Side-chain changes in a nanobody designed against a Spirochaetaceae cupin domain protein

Target, a cupin domain-containing protein from Spirochaetaceae (possibly one domain of it): MVRLEEIIKRYSLVPLEKEGGYFSFLSAFGNDAGCIFYLITKNSFSSLHALENDEIWFFLEGGNAEQVIYENGERSVRVLGKDSRFSLVRKNCFQATRLLDGDYALFSTVMSPRYKDSDYITPSSLFLLSHPEAEELL

Starting nanobody: QVQLVESGGGLVRTGGSLRLSCAASGSIKNIYSIKWYRQAPGLQREWIATILRDGKTRYASSVEGRFTGSRENEETVYLYLNNLEPEDTAVYYCEVITIYESYVYWGQGTQVTVSS

A model of the two together, with the target as the first chain:
């Protein structure tokens, strides 16, 4: 088993401050697309947020993760892992991804246009009052 | 058919304790977590606890320090409710997450009523 510290060093992962987890920029491509490595651990995960552009997730290795998505006010849960490696999260849908087992989960994510800080959307107080079940994802 | 059975609810006085259980019947395989929620009359369902496959737990701030989850085995989880208050009155539900996506099962819930 590859140790968590070795994965962080190998892929030059750095903390992602607002969202949580760790990331490394891999490449730009096409007109404005980009992809990253993204890593979650037991203590650092993809906290509840939305993005102004679609995001594709590919599971690469590690433990299984739950991905909670709010689309049109409806909560759904996906499991990402060796048995289900793909997820498309639509723009403006709140999402969170949190580890279910193991010590880490490594993903690649793709956006077009690629991520900018202005794309990051924090849930409003009204949203949180309407979704008290989301507390675990903050 | 997979069924989740919540049990252990009842009527108790302020400061009392209860033990809830959540057990899966049928063929639920590879349970990764069991989550507890509650719903008081006229309110939205709220998350209160998560018990992971390895026994680690997470709690909502409203219950941390008073509620304790423990995993008995891969199919059964307990939630200990201590120092209960009237605002803990609700129907308590469990949710199971599995690798097969057909994953969210809600039992009928178990009523907890805390009297003054």
């Amino acid at each position: 088993m590859v140790r968590l510290e070795e994965i962080i060093k190998r892929y030059s992962l750095v903390p992602l401050e607002k969202e949580g987890g760790y990331f490394s920029f891999l490449s730009a491509f096409g007109n404005d697309a980009g992809c990253i490595f993204y890593l979650i651990t037991k203590n650092s995960f993809s906290s509840l947020h939305a993005l102004e552009n679609d995001e594709i997730w590919f599971f690469l290795e590690g433990g299984n993760a739950e991905q909670v998505i709010y689309e049109n006010g409806e909560r759904s849960v996906r499991v990402l892992g060796k048995d289900s490696r793909f997820s498309l999260v639509r723009k403006n849908c709140f999402q969170a991804t949190r580890l279910l087992d193991g010590d880490y989960a490594l993903f690649s994510t793709v956006m077009s246009p690629r991520y900018k800080d202005s794309d990051y959307i924090t849930p409003s107080s009204l949203f949180l009052l309407s979704h008290p079940e989301a507390e675990e994802l903050l | 058919q997979v069924q989740l059975v919540e049990s252990g609810g009842g009527l108790v006085r302020t400061g009392g304790s209860l033990r809830l259980s959540c057990a899966a019947s049928g063929s639920i395989k590879n349970i990764y977590s069991i989550k507890w929620y509650r719903q008081a009359p006229g309110l939205q369902r709220e998350w209160i606890a998560t018990i992971l496959r390895d026994g680690k737990t997470r709690y909502a701030s409203s219950v941390e320090g008073r509620f304790t989850g423990s995993r008995e085995n891969e199919e059964t989880v307990y939630l200990y409710l201590n120092n209960l208050e009237p605002e803990d009155t609700a129907v308590y539900y469990c949710e199971v997450i599995t690798i097969y996506e057909s994953y969210v099962y809600w039992g009928q819930g178990t009523q907890v009523t805390v009297s003054s």

Residues are numbered sequentially along each chain, not by an antibody scheme, and belong to the nanobody unless marked as the target's. All structures and binding effects described here are computed predictions, not measurements.

The site spanned a helical stretch of the target around Pro132 to Glu136, strands bearing Glu66, Arg75 and Arg98, and loops bearing Lys42, Asn64 and Leu100. Framework residues Tyr37, Gln44, Glu46, Trp47 and Ser61 met the helical stretch. Lys35 formed salt bridges with target Glu66 and Glu136, Arg58 with target Glu136, and Glu95 with target Arg75. Each round altered the template, meaning the best design up to that point.

Round 1 tested Ser33Asp in CDR1, where the serine grazed target Glu66 and Leu100. The variant was predicted to be a far looser binder than the template and was dropped. It could not be placed reliably on the target, perhaps partly because the new carboxylate would lie near that of target Glu66.

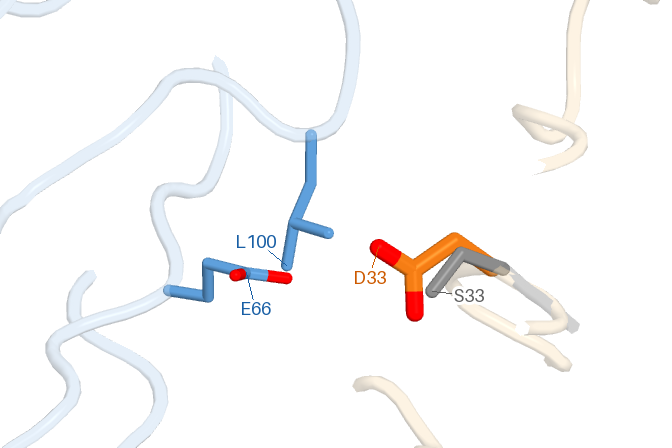
Ser33Asp laid onto the template's pose near target Glu66 and Leu100, with the old side chain gray, the new one orange and target residues blue. Only one of the repeated predictions is pictured each time, with dashes for its possible hydrogen bonds; some don't hold up in repeat predictions, and the text doesn't count them.

Round 2 combined Lys56Pro in CDR2 with Tyr103Leu in CDR3. The lysine lay against the like-charged target Lys42, and the tyrosine brushed target Val77. Predicted interaction was essentially unaffected, and the template stayed. Neither new residue held a contact, and Thr50 and Arg58 stopped packing on target Glu136. Relief of charge repulsion may have offset the lost packing.

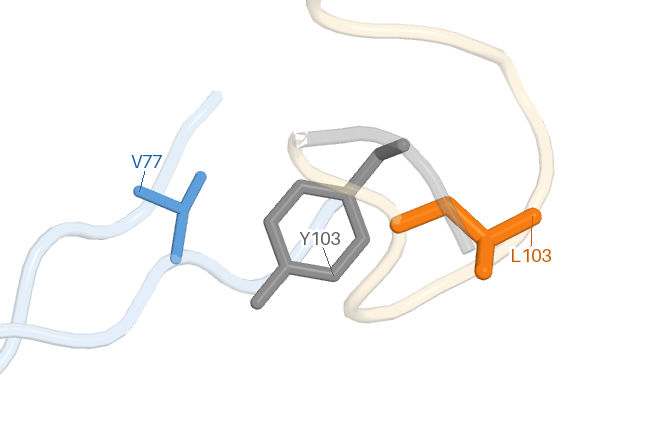
Tyr103Leu shown with target Val77.

Round 3 made the single change Lys56Arg, again replacing the lysine beside target Lys42. Modelled binding strengthened, and this variant became the template. Arginine still packed against target Lys42, but the close approach of like charges was gone. Its more diffuse charge was plausibly easier to accommodate there.

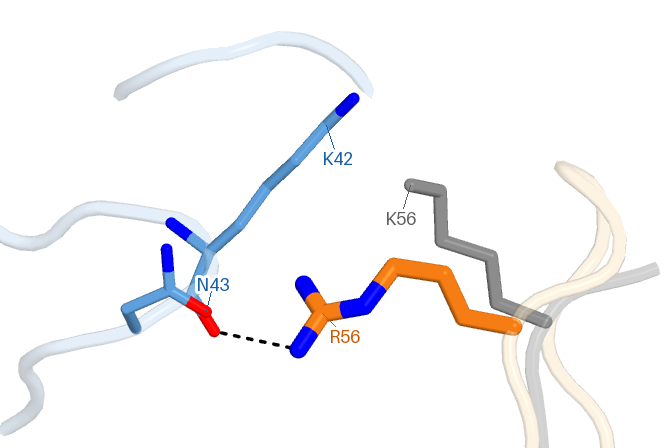
Lys56Arg shown with target Lys42 and Asn43.

Round 4 paired Tyr32Leu in CDR1 with Tyr100Arg in CDR3. Tyr32 rested on target Asn64, Leu100 and Asp101, while Tyr100 had no lasting contact. The computed complex was far more stable, and both changes were carried forward. Leu32 kept target Asn64 and Leu100 and exchanged Asp101 for Val79, whereas Arg100 remained out of contact. An aliphatic side chain may suit this partly hydrophobic patch, but neither change was tested alone.

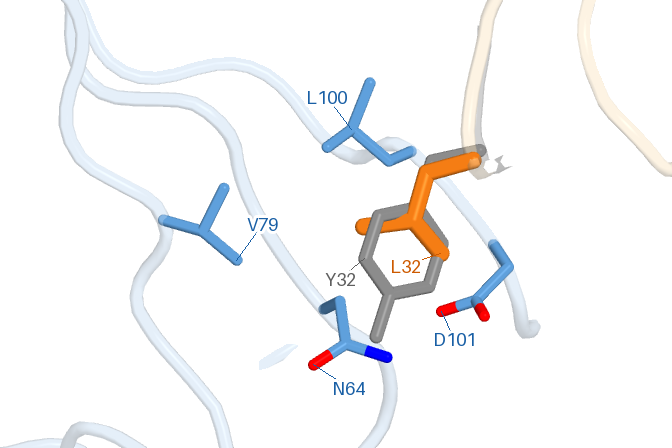
Tyr32Leu shown with target Asn64, Val79, Leu100 and Asp101.

Round 5 evaluated Leu52Tyr in CDR2, where the leucine lightly touched target Leu99 and Leu100. The result was a looser predicted binder, and leucine was retained. The tyrosine packed on target Leu100, and Lys35, Gln44 and Arg58 gained contacts. However, Arg58 lost its salt bridge to target Glu136 and its packing on target Arg98, suggesting that the ring disturbed a more valuable neighbor.

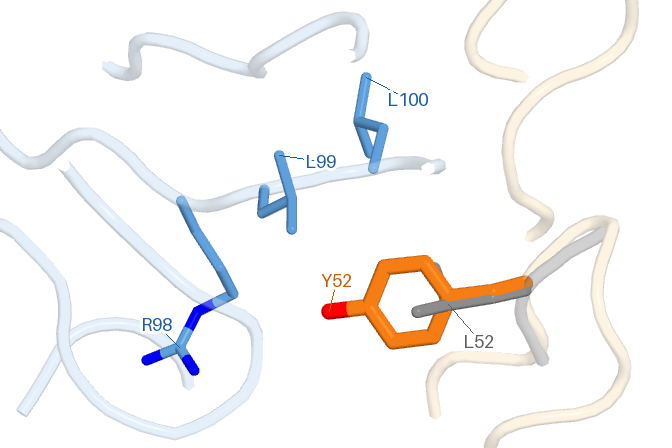
Leu52Tyr shown with target Arg98, Leu99 and Leu100.

Round 6 introduced Lys35Tyr in CDR1. The lysine bridged target Glu66 and Glu136, with target Arg75 nearby. Interaction was strongly disfavored in the prediction, and the template stood. No dependable binding arrangement emerged, probably because a bulky, neutral ring could not balance the two carboxylates.

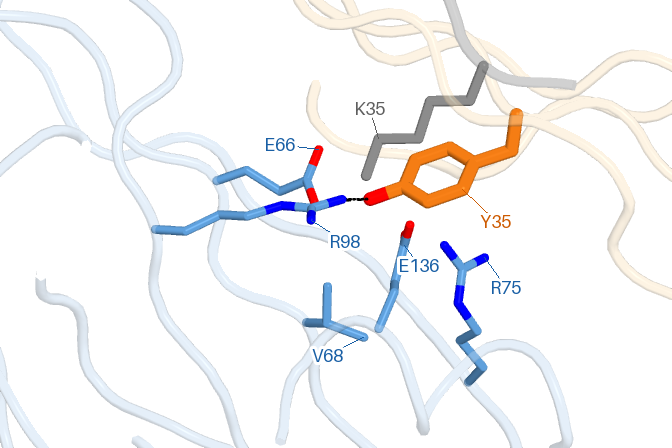
Lys35Tyr shown with target Glu66, Val68, Arg75, Arg98 and Glu136.

Round 7 applied Ser33Thr and Leu52Val. Both original residues skimmed target Leu100, and Leu52 also reached target Leu99. Predicted binding weakened sharply, so neither change was kept. The new side chains made only marginal contacts, while Glu46 lost its packing on target Pro132 and Arg58 its packing on target Glu136. Two beta-branched residues might have shifted the loops, although their effects could not be separated.

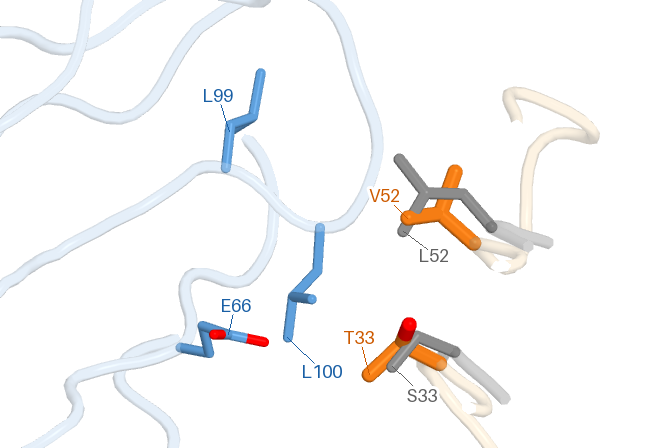
Leu52Val and Ser33Thr shown with target Glu66, Leu99 and Leu100.

Round 8 combined Asp54Leu and Arg56Lys in CDR2. Asp54 had no steady partner, and Arg56 packed on target Lys42. The modelled complex was much less stable, and the pair was discarded. Neither replacement engaged the target. Restoring lysine reversed the gain of round 3, and removing the acid may have further worsened the charge balance near target Lys42.

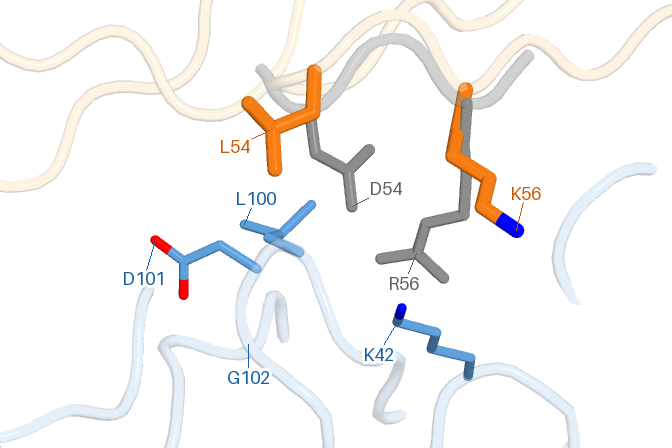
Arg56Lys and Asp54Leu shown with target Lys42, Leu100, Asp101 and Gly102.

Round 9 tested Leu32Tyr with Ser33Gly. Leu32 sat against target Asn64, Val79 and Leu100, and Ser33 grazed the last of these. The variant was predicted to bind far more loosely and was set aside. Tyr32 touched the same three residues, but Gly33 touched none, and Ile99 and Val104 in CDR3 lost target Asp83 and Val77, respectively. The returning ring, a more flexible backbone, or both could have been responsible.

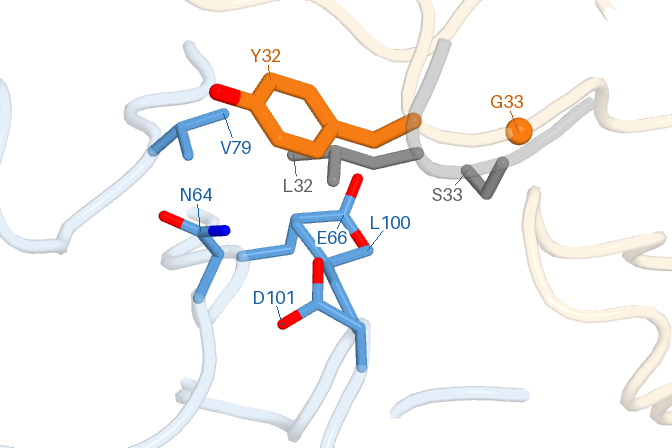
Leu32Tyr and Ser33Gly shown with target Asn64, Glu66, Val79, Leu100 and Asp101.

Round 10 paired Asp54Tyr with Arg56Lys, replacing the unpartnered aspartate and the arginine that lay on target Lys42. Predicted interaction was heavily disfavored, leaving the template in place. The model found no convincing pose. As in round 8, loss of the acid could not be distinguished from the return of lysine.

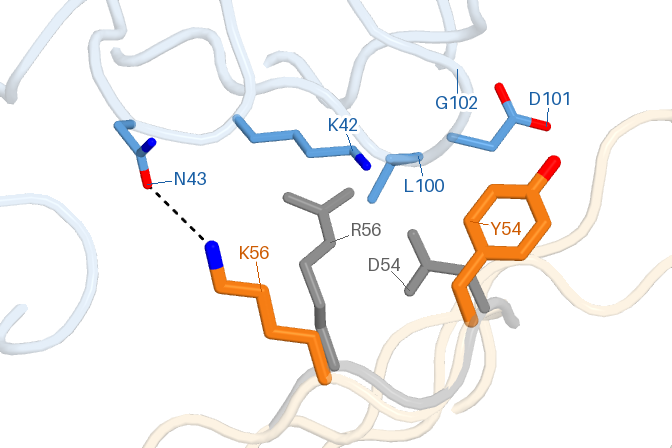
Arg56Lys and Asp54Tyr shown with target Lys42, Asn43, Leu100, Asp101 and Gly102.

Round 11 made the change Tyr103Arg, at a position with no persistent contact in the template. Computed binding remained about the same, and the change was not adopted. Arginine likewise found no partner, and Ile99 shifted its packing from target Asp83 to Asn64. Position 103 appeared to lie outside the working interface.

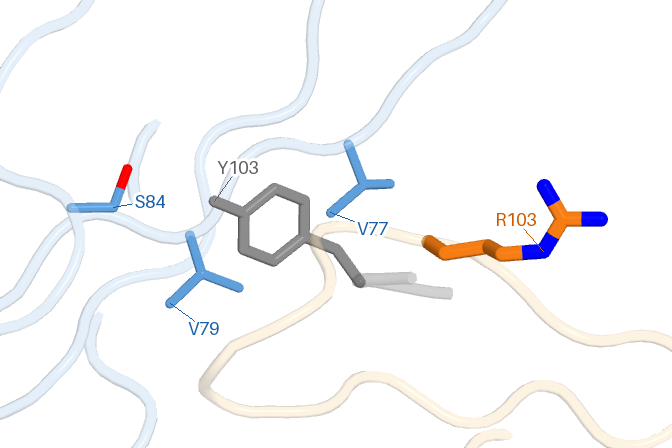
Tyr103Arg shown with target Val77, Val79 and Ser84.

Round 12 replaced the same unengaged tyrosine through Tyr103Thr. The predicted complex was about equally stable, so the template was unchanged. Threonine also stayed clear of the target, consistent with size and charge mattering little here.

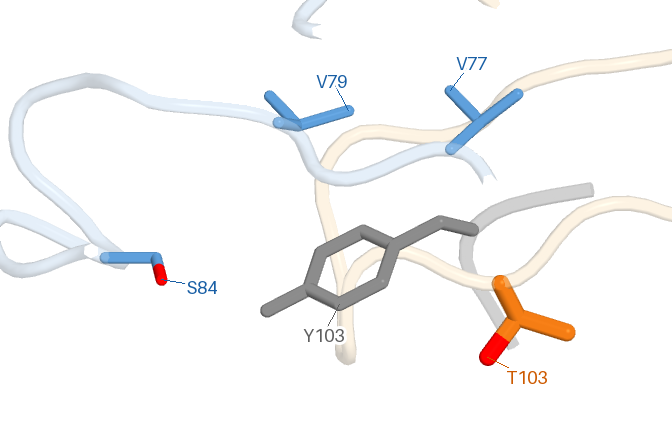
Tyr103Thr shown with target Val77, Val79 and Ser84.

Round 13 evaluated Ser33Leu with Asp54Trp. The serine lay at the edge of target Leu100, and the aspartate held no contact. The variant was a far looser binder in the model and was not kept. Its position on the target was uncertain. Crowding at either site or loss of the negative charge could have contributed.

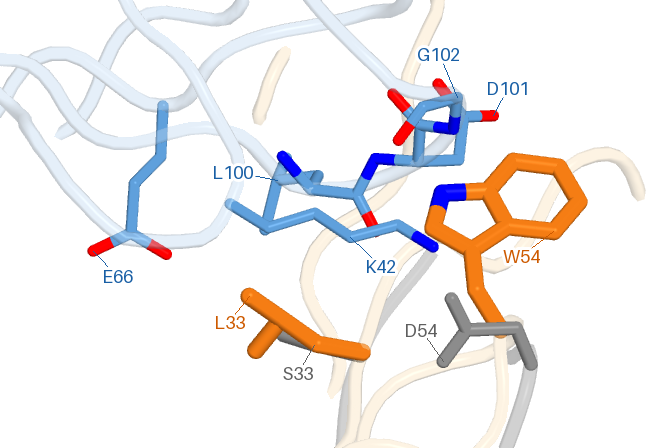
Asp54Trp and Ser33Leu laid onto the template's pose near target Lys42, Glu66, Leu100, Asp101 and Gly102.

Round 14 introduced Ser33His alone, again replacing the serine that brushed target Leu100. Interaction was predicted to be strongly disfavored, and serine stayed. No reliable pose was obtained. The serine's sparse contacts did not explain this sensitivity, but it may help shape CDR1 in a space with little spare room.

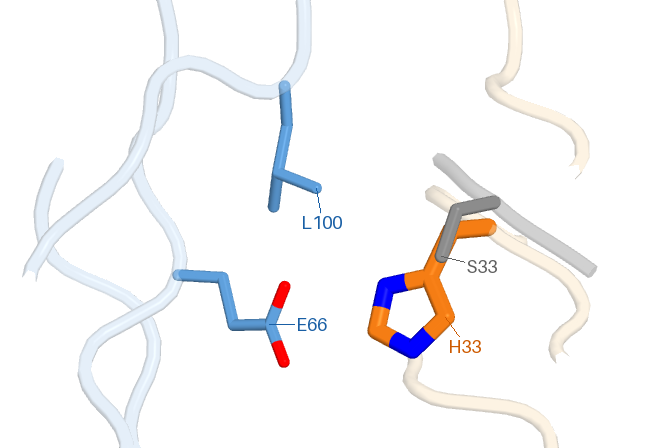
Ser33His shown with target Glu66 and Leu100.

Round 15 combined Arg56Glu in CDR2 with Ile99Ala in CDR3. Arg56 packed on target Lys42, and Ile99 on target Asp83. Predicted binding strengthened, and both changes entered the template. Glu56 only grazed target Lys42, but Asp54 now formed a salt bridge with it. Ala99 lightly touched target Val79 and Asp83, and Leu32 lost its packing on target Val79. A more acidic CDR2 plausibly complemented the target lysine, though the alanine's share was unresolved.

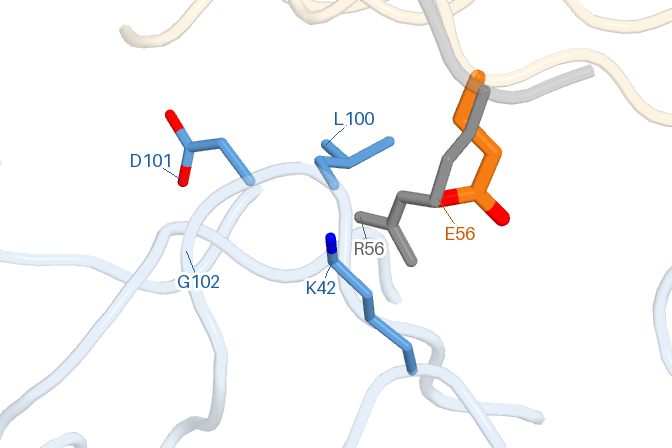
Arg56Glu shown with target Lys42, Leu100, Asp101 and Gly102.

This design was the best overall, differing from the start by Tyr32Leu, Lys56Glu, Ile99Ala and Tyr100Arg. It was predicted to bind far better than the start, with a confidently modelled interface.

Final nanobody: QVQLVESGGGLVRTGGSLRLSCAASGSIKNILSIKWYRQAPGLQREWIATILRDGETRYASSVEGRFTGSRENEETVYLYLNNLEPEDTAVYYCEVITARESYVYWGQGTQVTVSS

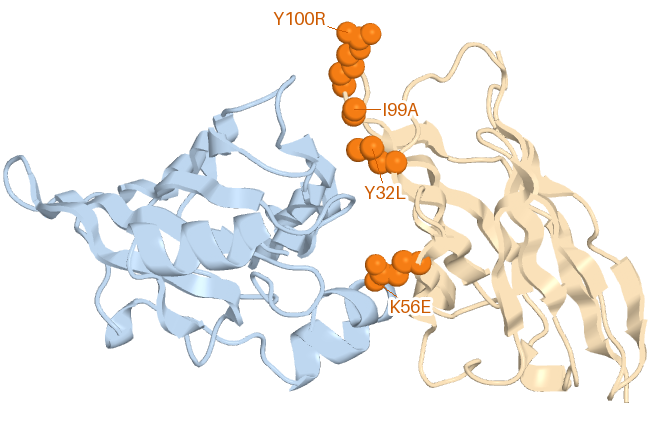
The whole final complex, with the target pale blue, the nanobody pale orange and side chains that differ from the start as orange spheres.

The predictions favored a nanobody with charges matched to the site: Lys35 between target Glu66 and Glu136, Arg58 on target Glu136, Glu95 against target Arg75, and an acidic CDR2 (Asp54 and Glu56) facing target Lys42. The best design also set Leu32 and Leu52 against target Leu100. Aromatic Tyr37 and Trp47 and hydrogen-bonding Thr50 and Ser61 held the target's helical stretch, although these residues and positions 58 and 95 were never varied. The predictions argued against tyrosine at 35 or 52, lysine rather than arginine or glutamate at 56, and replacing Ser33. They also disfavored bulky neutral residues at 54, which were tested only alongside other changes. Position 103 tolerated every side chain tried, with no predicted gain.